# Redesigning a three-helix minibinder against (R)-mandelonitrile lyase

The surface covered by this binder is a mostly greasy patch of β-strands, bordered by loops that carry several acidic residues. It belongs to (R)-mandelonitrile lyase from Pseudomonadota, an enzyme that splits mandelonitrile into benzaldehyde and hydrogen cyanide. The binder is a 72-residue minibinder. All structures and binding effects described here are model predictions, not laboratory results.

Target sequence: MQDKQTLQVRPPEEQESFTGPEDYFTGSVTVKLLHSEQAPSRTSAGSVTFQPGARTAWHQHPLGQLLIVTQGKGWLQQEGGSKKLLLPGDSAWIPPHVKHWHGASEDQSMTHLAIQESQDATSVTWLEKVSDEDYQGQS

Starting binder sequence: NNEEPKLGMLAQIRIGHMRELVVREMRRLHPGPLSEEEQVAKVIEVARRMGYTREEVRAVAFAHMRHLAAHR

The predicted pose of the binder on its target:
């Protein structure tokens, strides 16, 4: 009868938090680890809070990324496109290998869930940082 | 080479945070009166309060110490 895995519930206070490093982020960013990859599943999930003006570096994902906005106001931009507004309740799908960034607006924080899958033990390729000029660019 | 190894995104971010803590603390202590062993011990103490294991921190601290010795 036994051998089945049991479900896990992690209350918010037991979720590990850490600061986004300068190599991958500009400004103040806090990450809460919601789900670590557990084989055979390759899914991971975090809750990411950007303070005003904070953002990721440009990056891409081998199997894409799903963002779900839960609070605040932010931006999402792919290479060659305009900035798209992110508001609470929005979902954003970033396809595999699309170079993009996301972050908070200039005057409000933004929180989103980030859900991605790994391929060959990685789920991201980090690229250059987003300059203030690019961050402030056209929407 | 400075590229992160093959890890998932959240793991890379977590390790990056730990490395920043280690580097920052070691730069605060070096150069200074503490031995290398004493410096590593202080770095481990700070990082463990942030939830990192002794094993994780110790490996990074020794790698950074070797980097400082190479003057890079």
């Amino acid at each position: 009868m036994q051998d089945k895995q049991t479900l896990q519930v992690r209350p918010p206070e037991e979720q590990e938090s850490f600061t986004g490093p300068e190599d991958y982020f500009t400004g103040s960013v806090t990450v809460k680890l919601l789900h670590s990859e557990q084989a055979p599943s390759r899914t991971s999930a975090g809750s990411v809070t950007f303070q005003p003006g904070a953002r990721t570096a440009w990056h891409q994902h081998p199997l894409g990324q799903l963002l779900i906005v839960t609070q605040g106001k932010g931006w999402l931009q792919q290479e060659g496109g305009s900035k798209k507004l992110l508001l609470p309740g929005d979902s954003a799908w970033i396809p595999p290998h699309v170079k993009h960034w996301h972050g908070a607006s200039e005057d409000q924080s933004m929180t989103h869930l980030a859900i991605q899958e790994s391929q060959d033990a990685t789920s991201v390729t980090w690229l250059e940082k987003v300059s203030d000029e690019d961050y402030q660019g056209q929407s | 080479n400075n590229e992160e190894p093959k890890l998932g995104m959240l793991a890379q971010i977590r390790i990056g945070h730990m490395r920043e803590l280690v580097v920052r603390e070691m730069r605060r202590l070096h150069p200074g009166p503490l031995s290398e062993e004493e410096q590593v011990a202080k770095v481990i103490e700070v990082a463990r309060r942030m939830g990192y294991t002794r094993e994780e921190v110790r490996a990074v601290a020794f790698a950074h110490m070797r980097h400082l010795a190479a003057h890079r």

On the target, strand residues F18, V31, L33, A45, V48 and W126 supply much of the greasy surface. One bordering loop runs from G20 to F25 and includes the acidic E22 and D23; another runs from D120 to V124. The binder lies across this surface mainly through its first helix. In the starting model, binder L10 sat on target L33, S44, A45 and G46, while I13 reached F18, P21, F25 and W126. Binder R14 paired with target E16, and binder E20 hydrogen-bonded to the backbone of target E22. Just ahead of the helix, binder L7 made backbone hydrogen bonds to target A121 and T122.

1. The first round combined M9A and I13K on helix 1, and the calculation strongly disfavored the pair. In the parent, M9 packed on target Q116, V124 and W126, and I13 filled a greasy site formed by F18, P21, F25 and W126. The variant had no reliably modelled pose, so its new contacts cannot be described. A likely reason is that alanine gives up bulk while lysine brings charge to a greasy site, though the two effects cannot be separated. The starting design remained the parent.

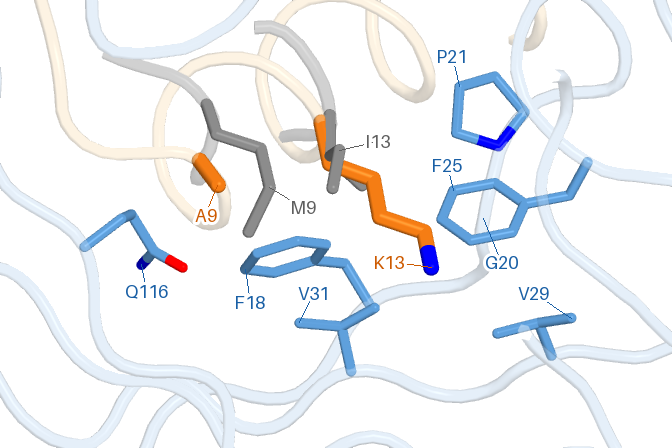
Close-up of M9A and I13K laid onto the earlier design's pose, with the old side chains gray, the new ones orange and target residues including F18, P21, F25 and Q116 blue. These views use one predicted model apiece and draw its polar contacts as dashes; the text goes by what most predictions agree on, which may be fewer bonds.

2. Q12F and E20G, also on helix 1, were tried next, and predicted binding was far weaker. Q12 had hydrogen-bonded to target W126. E20 had packed on target P21 and hydrogen-bonded to the backbone of E22. Neither phenylalanine nor glycine has a side chain that can form such hydrogen bonds, which may account for the loss, but the model gave no dependable placement to confirm it. The parent was unchanged.

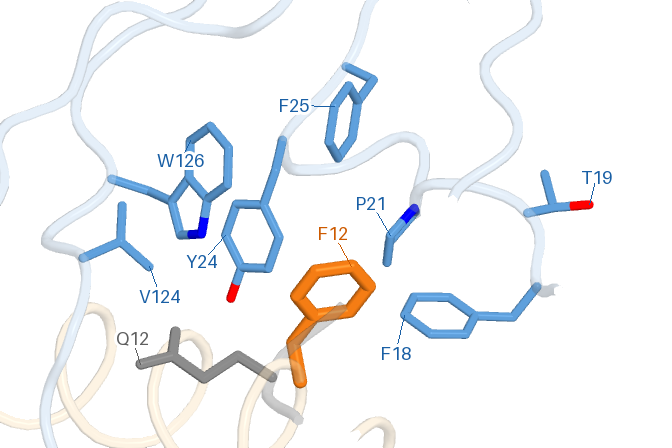
Close-up of Q12F with target residues including F18, P21, V124 and W126.

3. With K6R in the loop before helix 1 and Q12E on the helix, the modelled interface deteriorated. Arginine kept the packing of K6 on target A121 and added T122, while glutamate kept the hydrogen bond to target W126. The contacts therefore do not explain the result, and the round cannot say which replacement was responsible. The starting design was kept again.

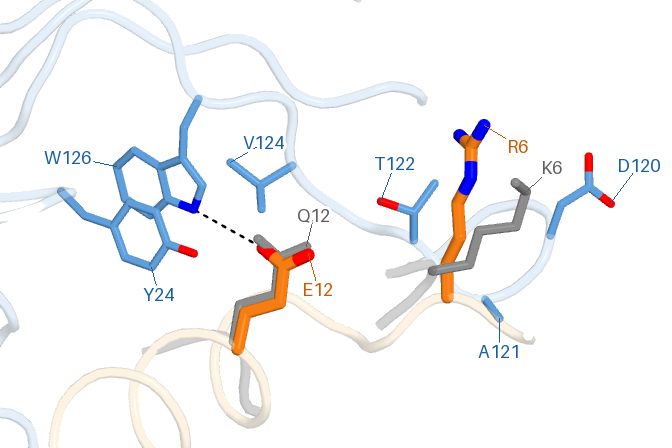
Close-up of K6R and Q12E with target residues including D120, A121, T122 and W126.

4. K6W and L10F were introduced together, and the pair was expected to enhance affinity by a large margin. Binder W6 packed on target D120 as well as A121. F10 kept the old leucine's contacts with L33, S44, A45 and G46 and added V31. Binder H67, on helix 3, also gained a hydrogen bond to target D23. A larger aromatic side chain plausibly covers more of the greasy strands, but this round alone cannot divide the gain between the two positions. The design with W6 and F10 became the parent.

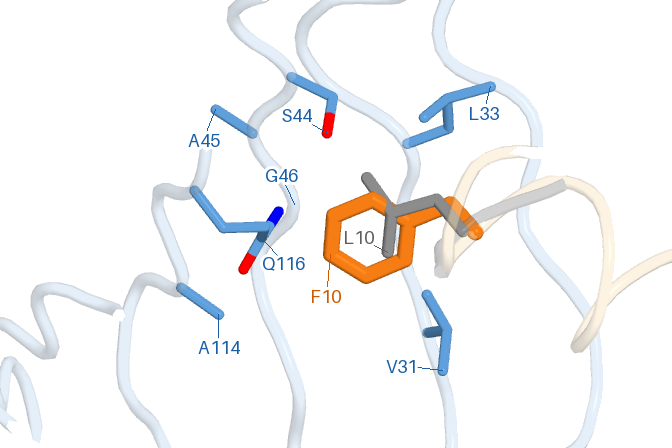
Close-up of L10F with target residues V31, L33, S44, A45, G46, A114 and Q116.

5. R14S on helix 1 was paired with R66L on helix 3, and the calculation disfavored the combination strongly. R14 had packed on target E16 and F18 and formed a salt bridge with E16, whereas R66 had no lasting contact with the target. Serine is short and uncharged, so losing the salt bridge is a reasonable explanation. No trustworthy pose was available to check it, and R66L was not tested separately. The parent carried on unchanged.

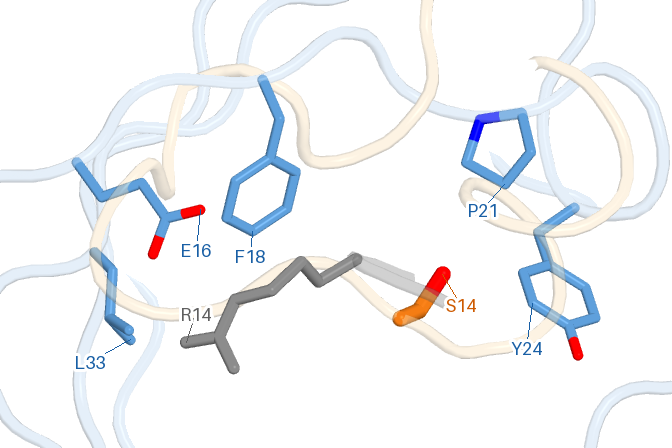
Close-up of R14S laid onto the earlier design's pose, with target residues including E16, F18 and P21.

6. E20R was tested alone and was expected to hurt binding badly. The parent's glutamate packed on target P21 and hydrogen-bonded to the backbone of E22, even though its negative charge lay close to that of E22. Arginine removed this like-charge pairing but only grazed target T19 and G20. A new hydrogen bond from binder Q12 to target W126 did not rescue the score. Losing the E22 backbone contact probably cost more than relieving the repulsion gained. E20 stayed.

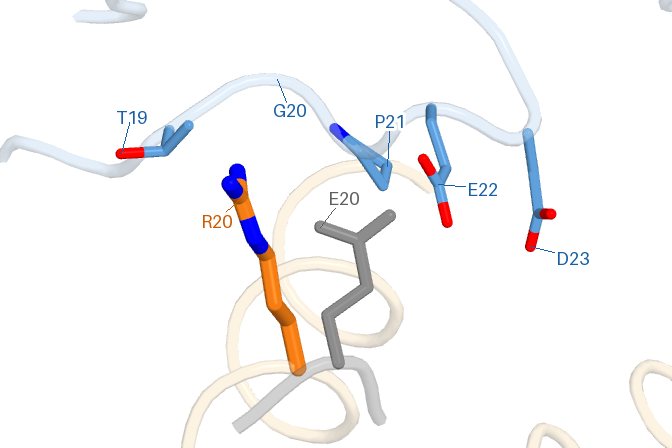
Close-up of E20R with target residues T19, G20, P21, E22 and D23.

7. F10N and E20K together made predicted binding much weaker. F10 had covered target V31, L33, S44, A45 and G46, and E20 had held P21 and the E22 backbone. The model could not place this variant with confidence. Asparagine is smaller and polar, a poor match for a greasy strand surface, but E20K may have contributed just as much. F10 and E20 were both retained.

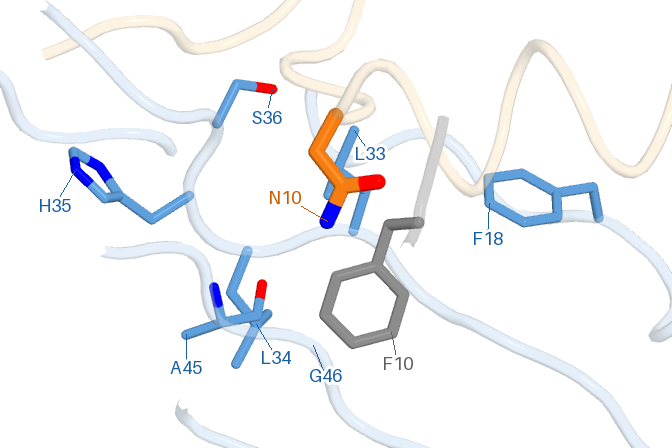
Close-up of F10N laid onto the earlier design's pose, with target residues including L33, A45 and G46.

8. The next pair, I13Y and E20D, was disfavored by the calculation, though less severely than the round before. Tyrosine kept all of isoleucine's contacts and added target Y24 and V31. Aspartate still packed on P21 and hydrogen-bonded to the E22 backbone. Binder R19 even gained a salt bridge with target D23. Elsewhere, however, M9 lost its packing on W126 and H17 lost F18. The larger tyrosine may have disturbed its neighbors, an inference that leaves the role of E20D open. The parent was not replaced.

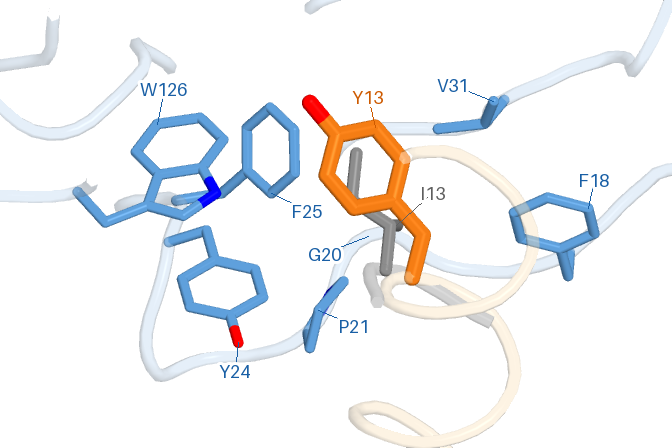
Close-up of I13Y with target residues including F18, Y24, F25, V31 and W126.

9. H17M on helix 1 and H67N on helix 3 gave a modelled interface that deteriorated sharply. Methionine kept the contact with target F18 but lost T19. Asparagine kept the hydrogen bond to target D23 but lost the packing against it. A new salt bridge between binder R19 and D23 did not compensate. Both replacements gave up contact, so the smaller footprint may be the cause, with no way to apportion it. Both histidines remained in the parent.

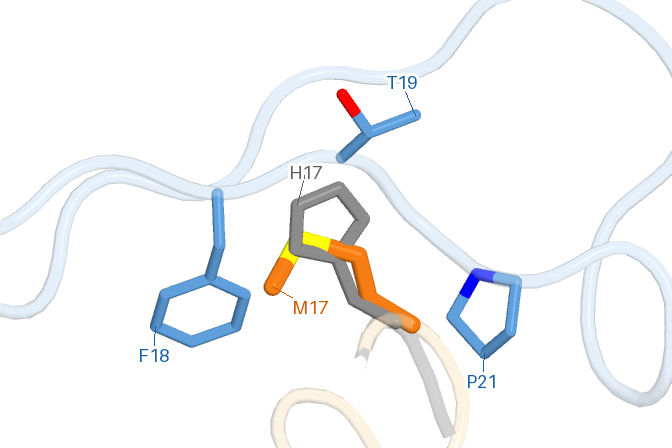
Close-up of H17M with target residues F18, T19 and P21.

10. E20W, another single replacement, was strongly disfavored. The tryptophan made no lasting contact with the target, so the packing on P21 and the hydrogen bond to the E22 backbone both disappeared. Binder Q12 gained a hydrogen bond to target W126, and I13 gained V31, yet the prediction still fell. Size and aromaticity apparently could not replace the glutamate's polar contact. The parent kept E20.

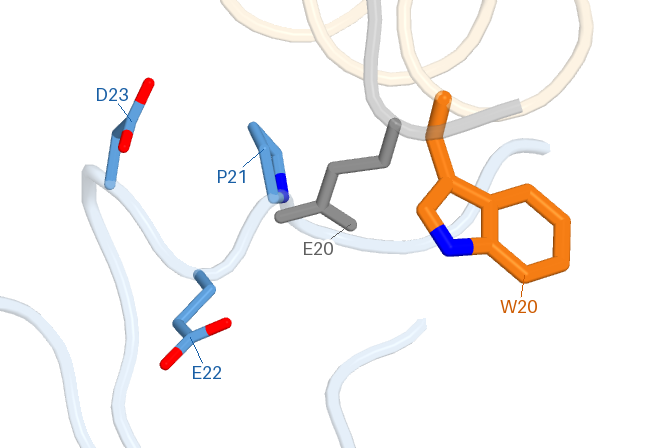
Close-up of E20W with target residues P21, E22 and D23.

11. L7G, in the loop, and E20L, on helix 1, were expected to reduce affinity. In this parent L7 only brushed target A121, T122 and S123, and glycine did the same. Leucine at position 20 still packed on P21 but lost the hydrogen bond to E22. Binder I13 also moved off F18 and P21 while gaining V31, and R14 lost its packing on E16. The missing polar contact at position 20 is a plausible contributor, but L7G was not isolated. The parent held.

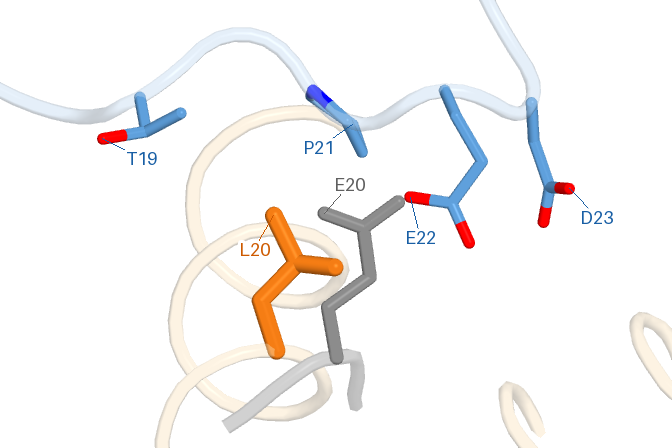
Close-up of E20L with target residues T19, P21, E22 and D23.

12. H17Y and M18I, neighbors on helix 1, were favored by the calculation. Y17 packed on target F18 and T19, just as H17 had, and residue 18 had no lasting target contact before or after. Binder W6 gained packing on S118. Tyrosine's larger aromatic ring may suit the F18 and T19 surface better, but the contact list barely changed and M18I could have helped indirectly. The design with Y17 and I18 became the new parent.

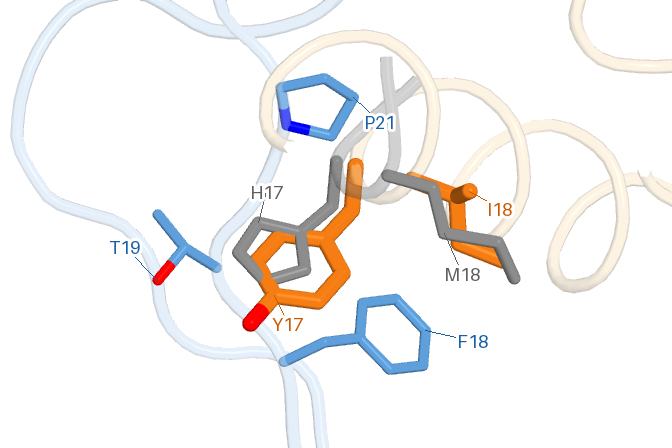
Close-up of H17Y and M18I with target residues F18, T19 and P21.

13. Y17Q and R19A were then combined, and predicted binding was much weaker. Glutamine kept T19 but lost target F18, which fits the loss of an aromatic side chain. R19 had only skimmed target D23, and alanine did not reach it. Binder M9 also lost its packing on H61. The weakened contact at position 17 is the more visible change, though R19A cannot be cleared. Y17 and R19 stayed in the parent.

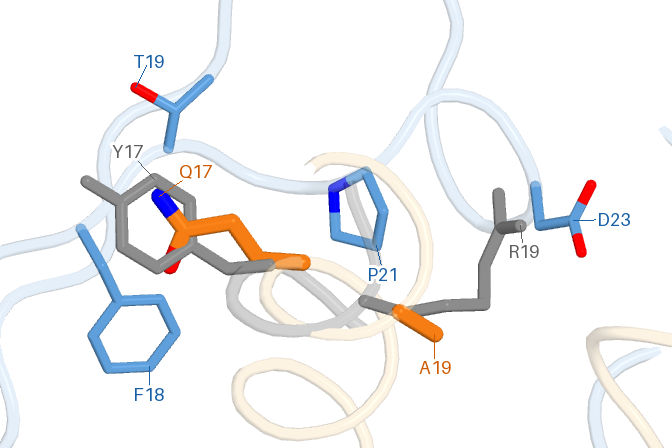
Close-up of Y17Q and R19A with target residues F18, T19, P21 and D23.

14. F10L and Y17I replaced two aromatic residues with aliphatic ones, and the pair was expected to hurt binding severely. In the parent, F10 covered target V31, L33, A45, G46, V48 and A114, while Y17 covered F18 and T19. The variant's pose was too uncertain to compare contacts. The result is consistent with aromatic side chains suiting these sites, without showing which loss mattered more. Neither replacement was carried forward.

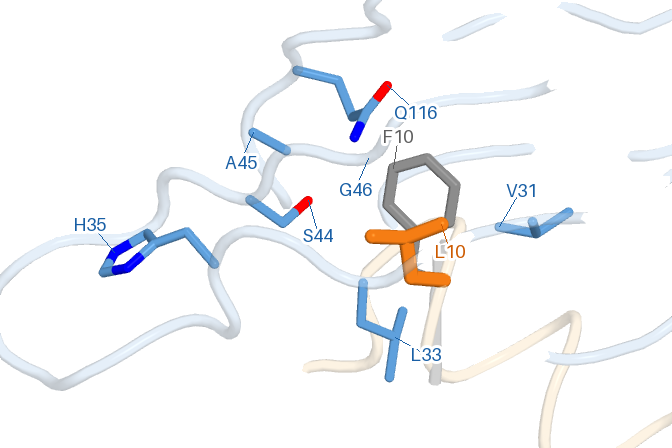
Close-up of F10L with target residues including V31, L33, A45, G46 and Q116.

15. W6K, tested alone, improved the modelled interface. It gave up tryptophan's packing on target S118, D120 and S123 and its backbone hydrogen bond to D120, keeping only A121. In exchange, binder L7 regained its backbone hydrogen bonds to A121 and T122, and Q12 gained one to T122. M9 lost H61. The smaller, more flexible lysine may let the loop settle into this hydrogen-bonded arrangement. The design with K6 became the parent.

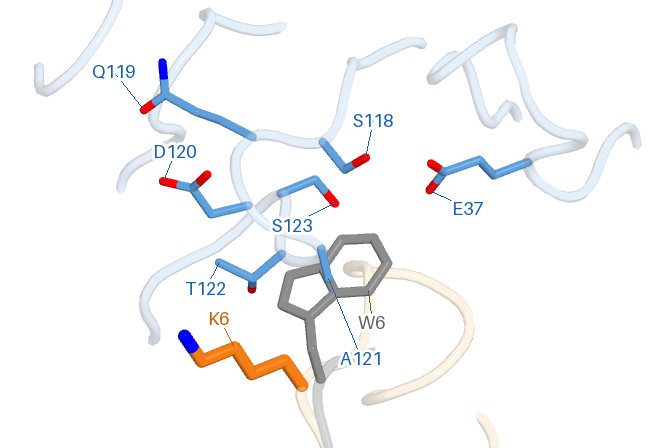
Close-up of W6K with target residues including S118, D120, A121, T122 and S123.

16. L7Y and R19K were disfavored by a wide margin. Y7 merely touched target A121 and S123, and the backbone hydrogen bonds made by L7 were gone. K6 lost A121, F10 lost V48, and H67 lost its hydrogen bond to D23. Binder Y52 gained a hydrogen bond to E16, which was not enough to offset these losses. The bulkier tyrosine may have displaced the loop, although R19K was changed at the same time. The parent remained in place.

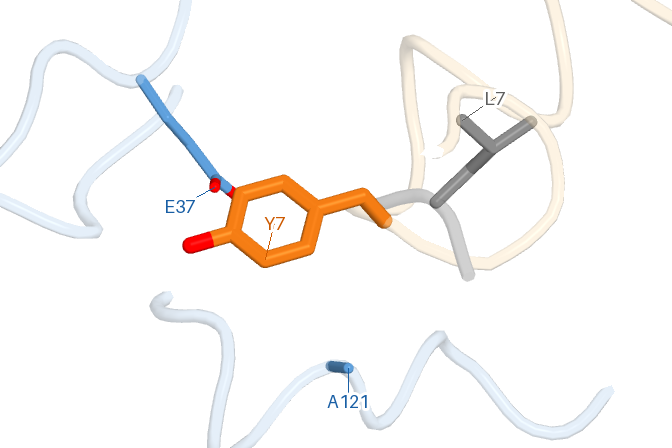
Close-up of L7Y with target residues E37 and A121.

17. With M9K and Y17L, predicted binding was again far weaker. Lysine kept methionine's contacts with target Q116, V124 and W126, as well as its backbone hydrogen bond to S123, and added H61. Leucine kept F18 but lost T19. F10 exchanged V48 for Q116, R14 lost its packing on E16, and H67 lost its packing on D23. A charged side chain at a partly greasy site and the loss of an aromatic one are both plausible causes. The parent was not displaced.

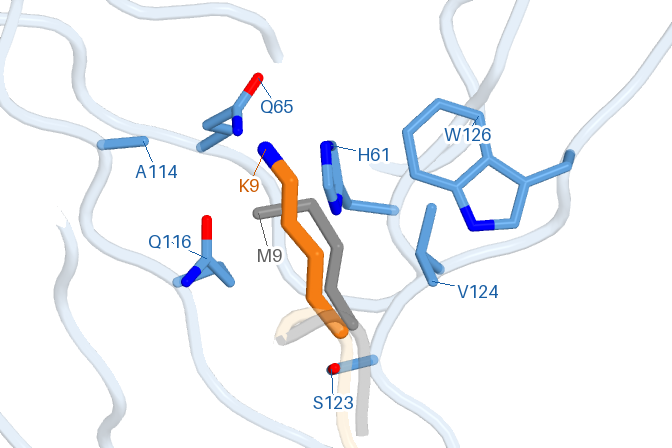
Close-up of M9K with target residues including H61, Q116, S123, V124 and W126.

The best design overall was therefore the one reached with W6K. It differs from the starting binder by L10F, H17Y and M18I, since position 6 returned to its original lysine, and its predicted binding is far stronger than the start's.

Final binder sequence: NNEEPKLGMFAQIRIGYIRELVVREMRRLHPGPLSEEEQVAKVIEVARRMGYTREEVRAVAFAHMRHLAAHR

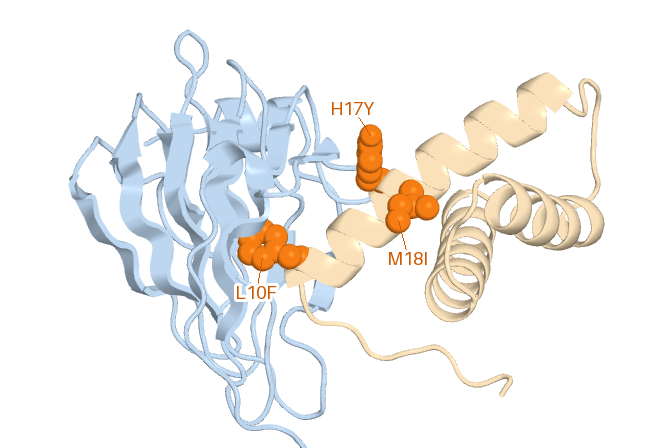
The whole final complex, with the target pale blue, the binder pale orange and the side chains that differ from the start shown as orange spheres.

For this target, the predictions favor a first helix that lays a broad aromatic side chain over the strand patch of V31, L33, A45, G46 and V48. Phenylalanine at binder position 10 fills that role. It arrived alongside K6W, but the gain from later reversing position 6 makes F10 the likelier source of the early improvement. Asparagine and leucine there both belonged to losing pairs. At position 17, tyrosine over F18 and T19 is the best choice seen, while methionine, glutamine, isoleucine and leucine all appeared in losing combinations.

The clearest single-site lesson is at position 20. Glutamate should stay, because it reaches the backbone of target E22, and arginine and tryptophan each failed there on their own. Aspartate kept that contact but was tested only with I13Y, so its own effect is unknown. R14 is worth keeping for its salt bridge with E16, and the greasy I13 and M9 for their packing around F25 and W126, though the evidence at all three comes from paired replacements.

Before the helix, the predictions favor a loop that keeps L7's backbone hydrogen bonds to A121 and T122. Lysine at position 6 accompanied them better than tryptophan did, even though tryptophan touched more of the target. What to avoid is charge or lost bulk on the greasy face, and added bulk that costs well-placed hydrogen bonds.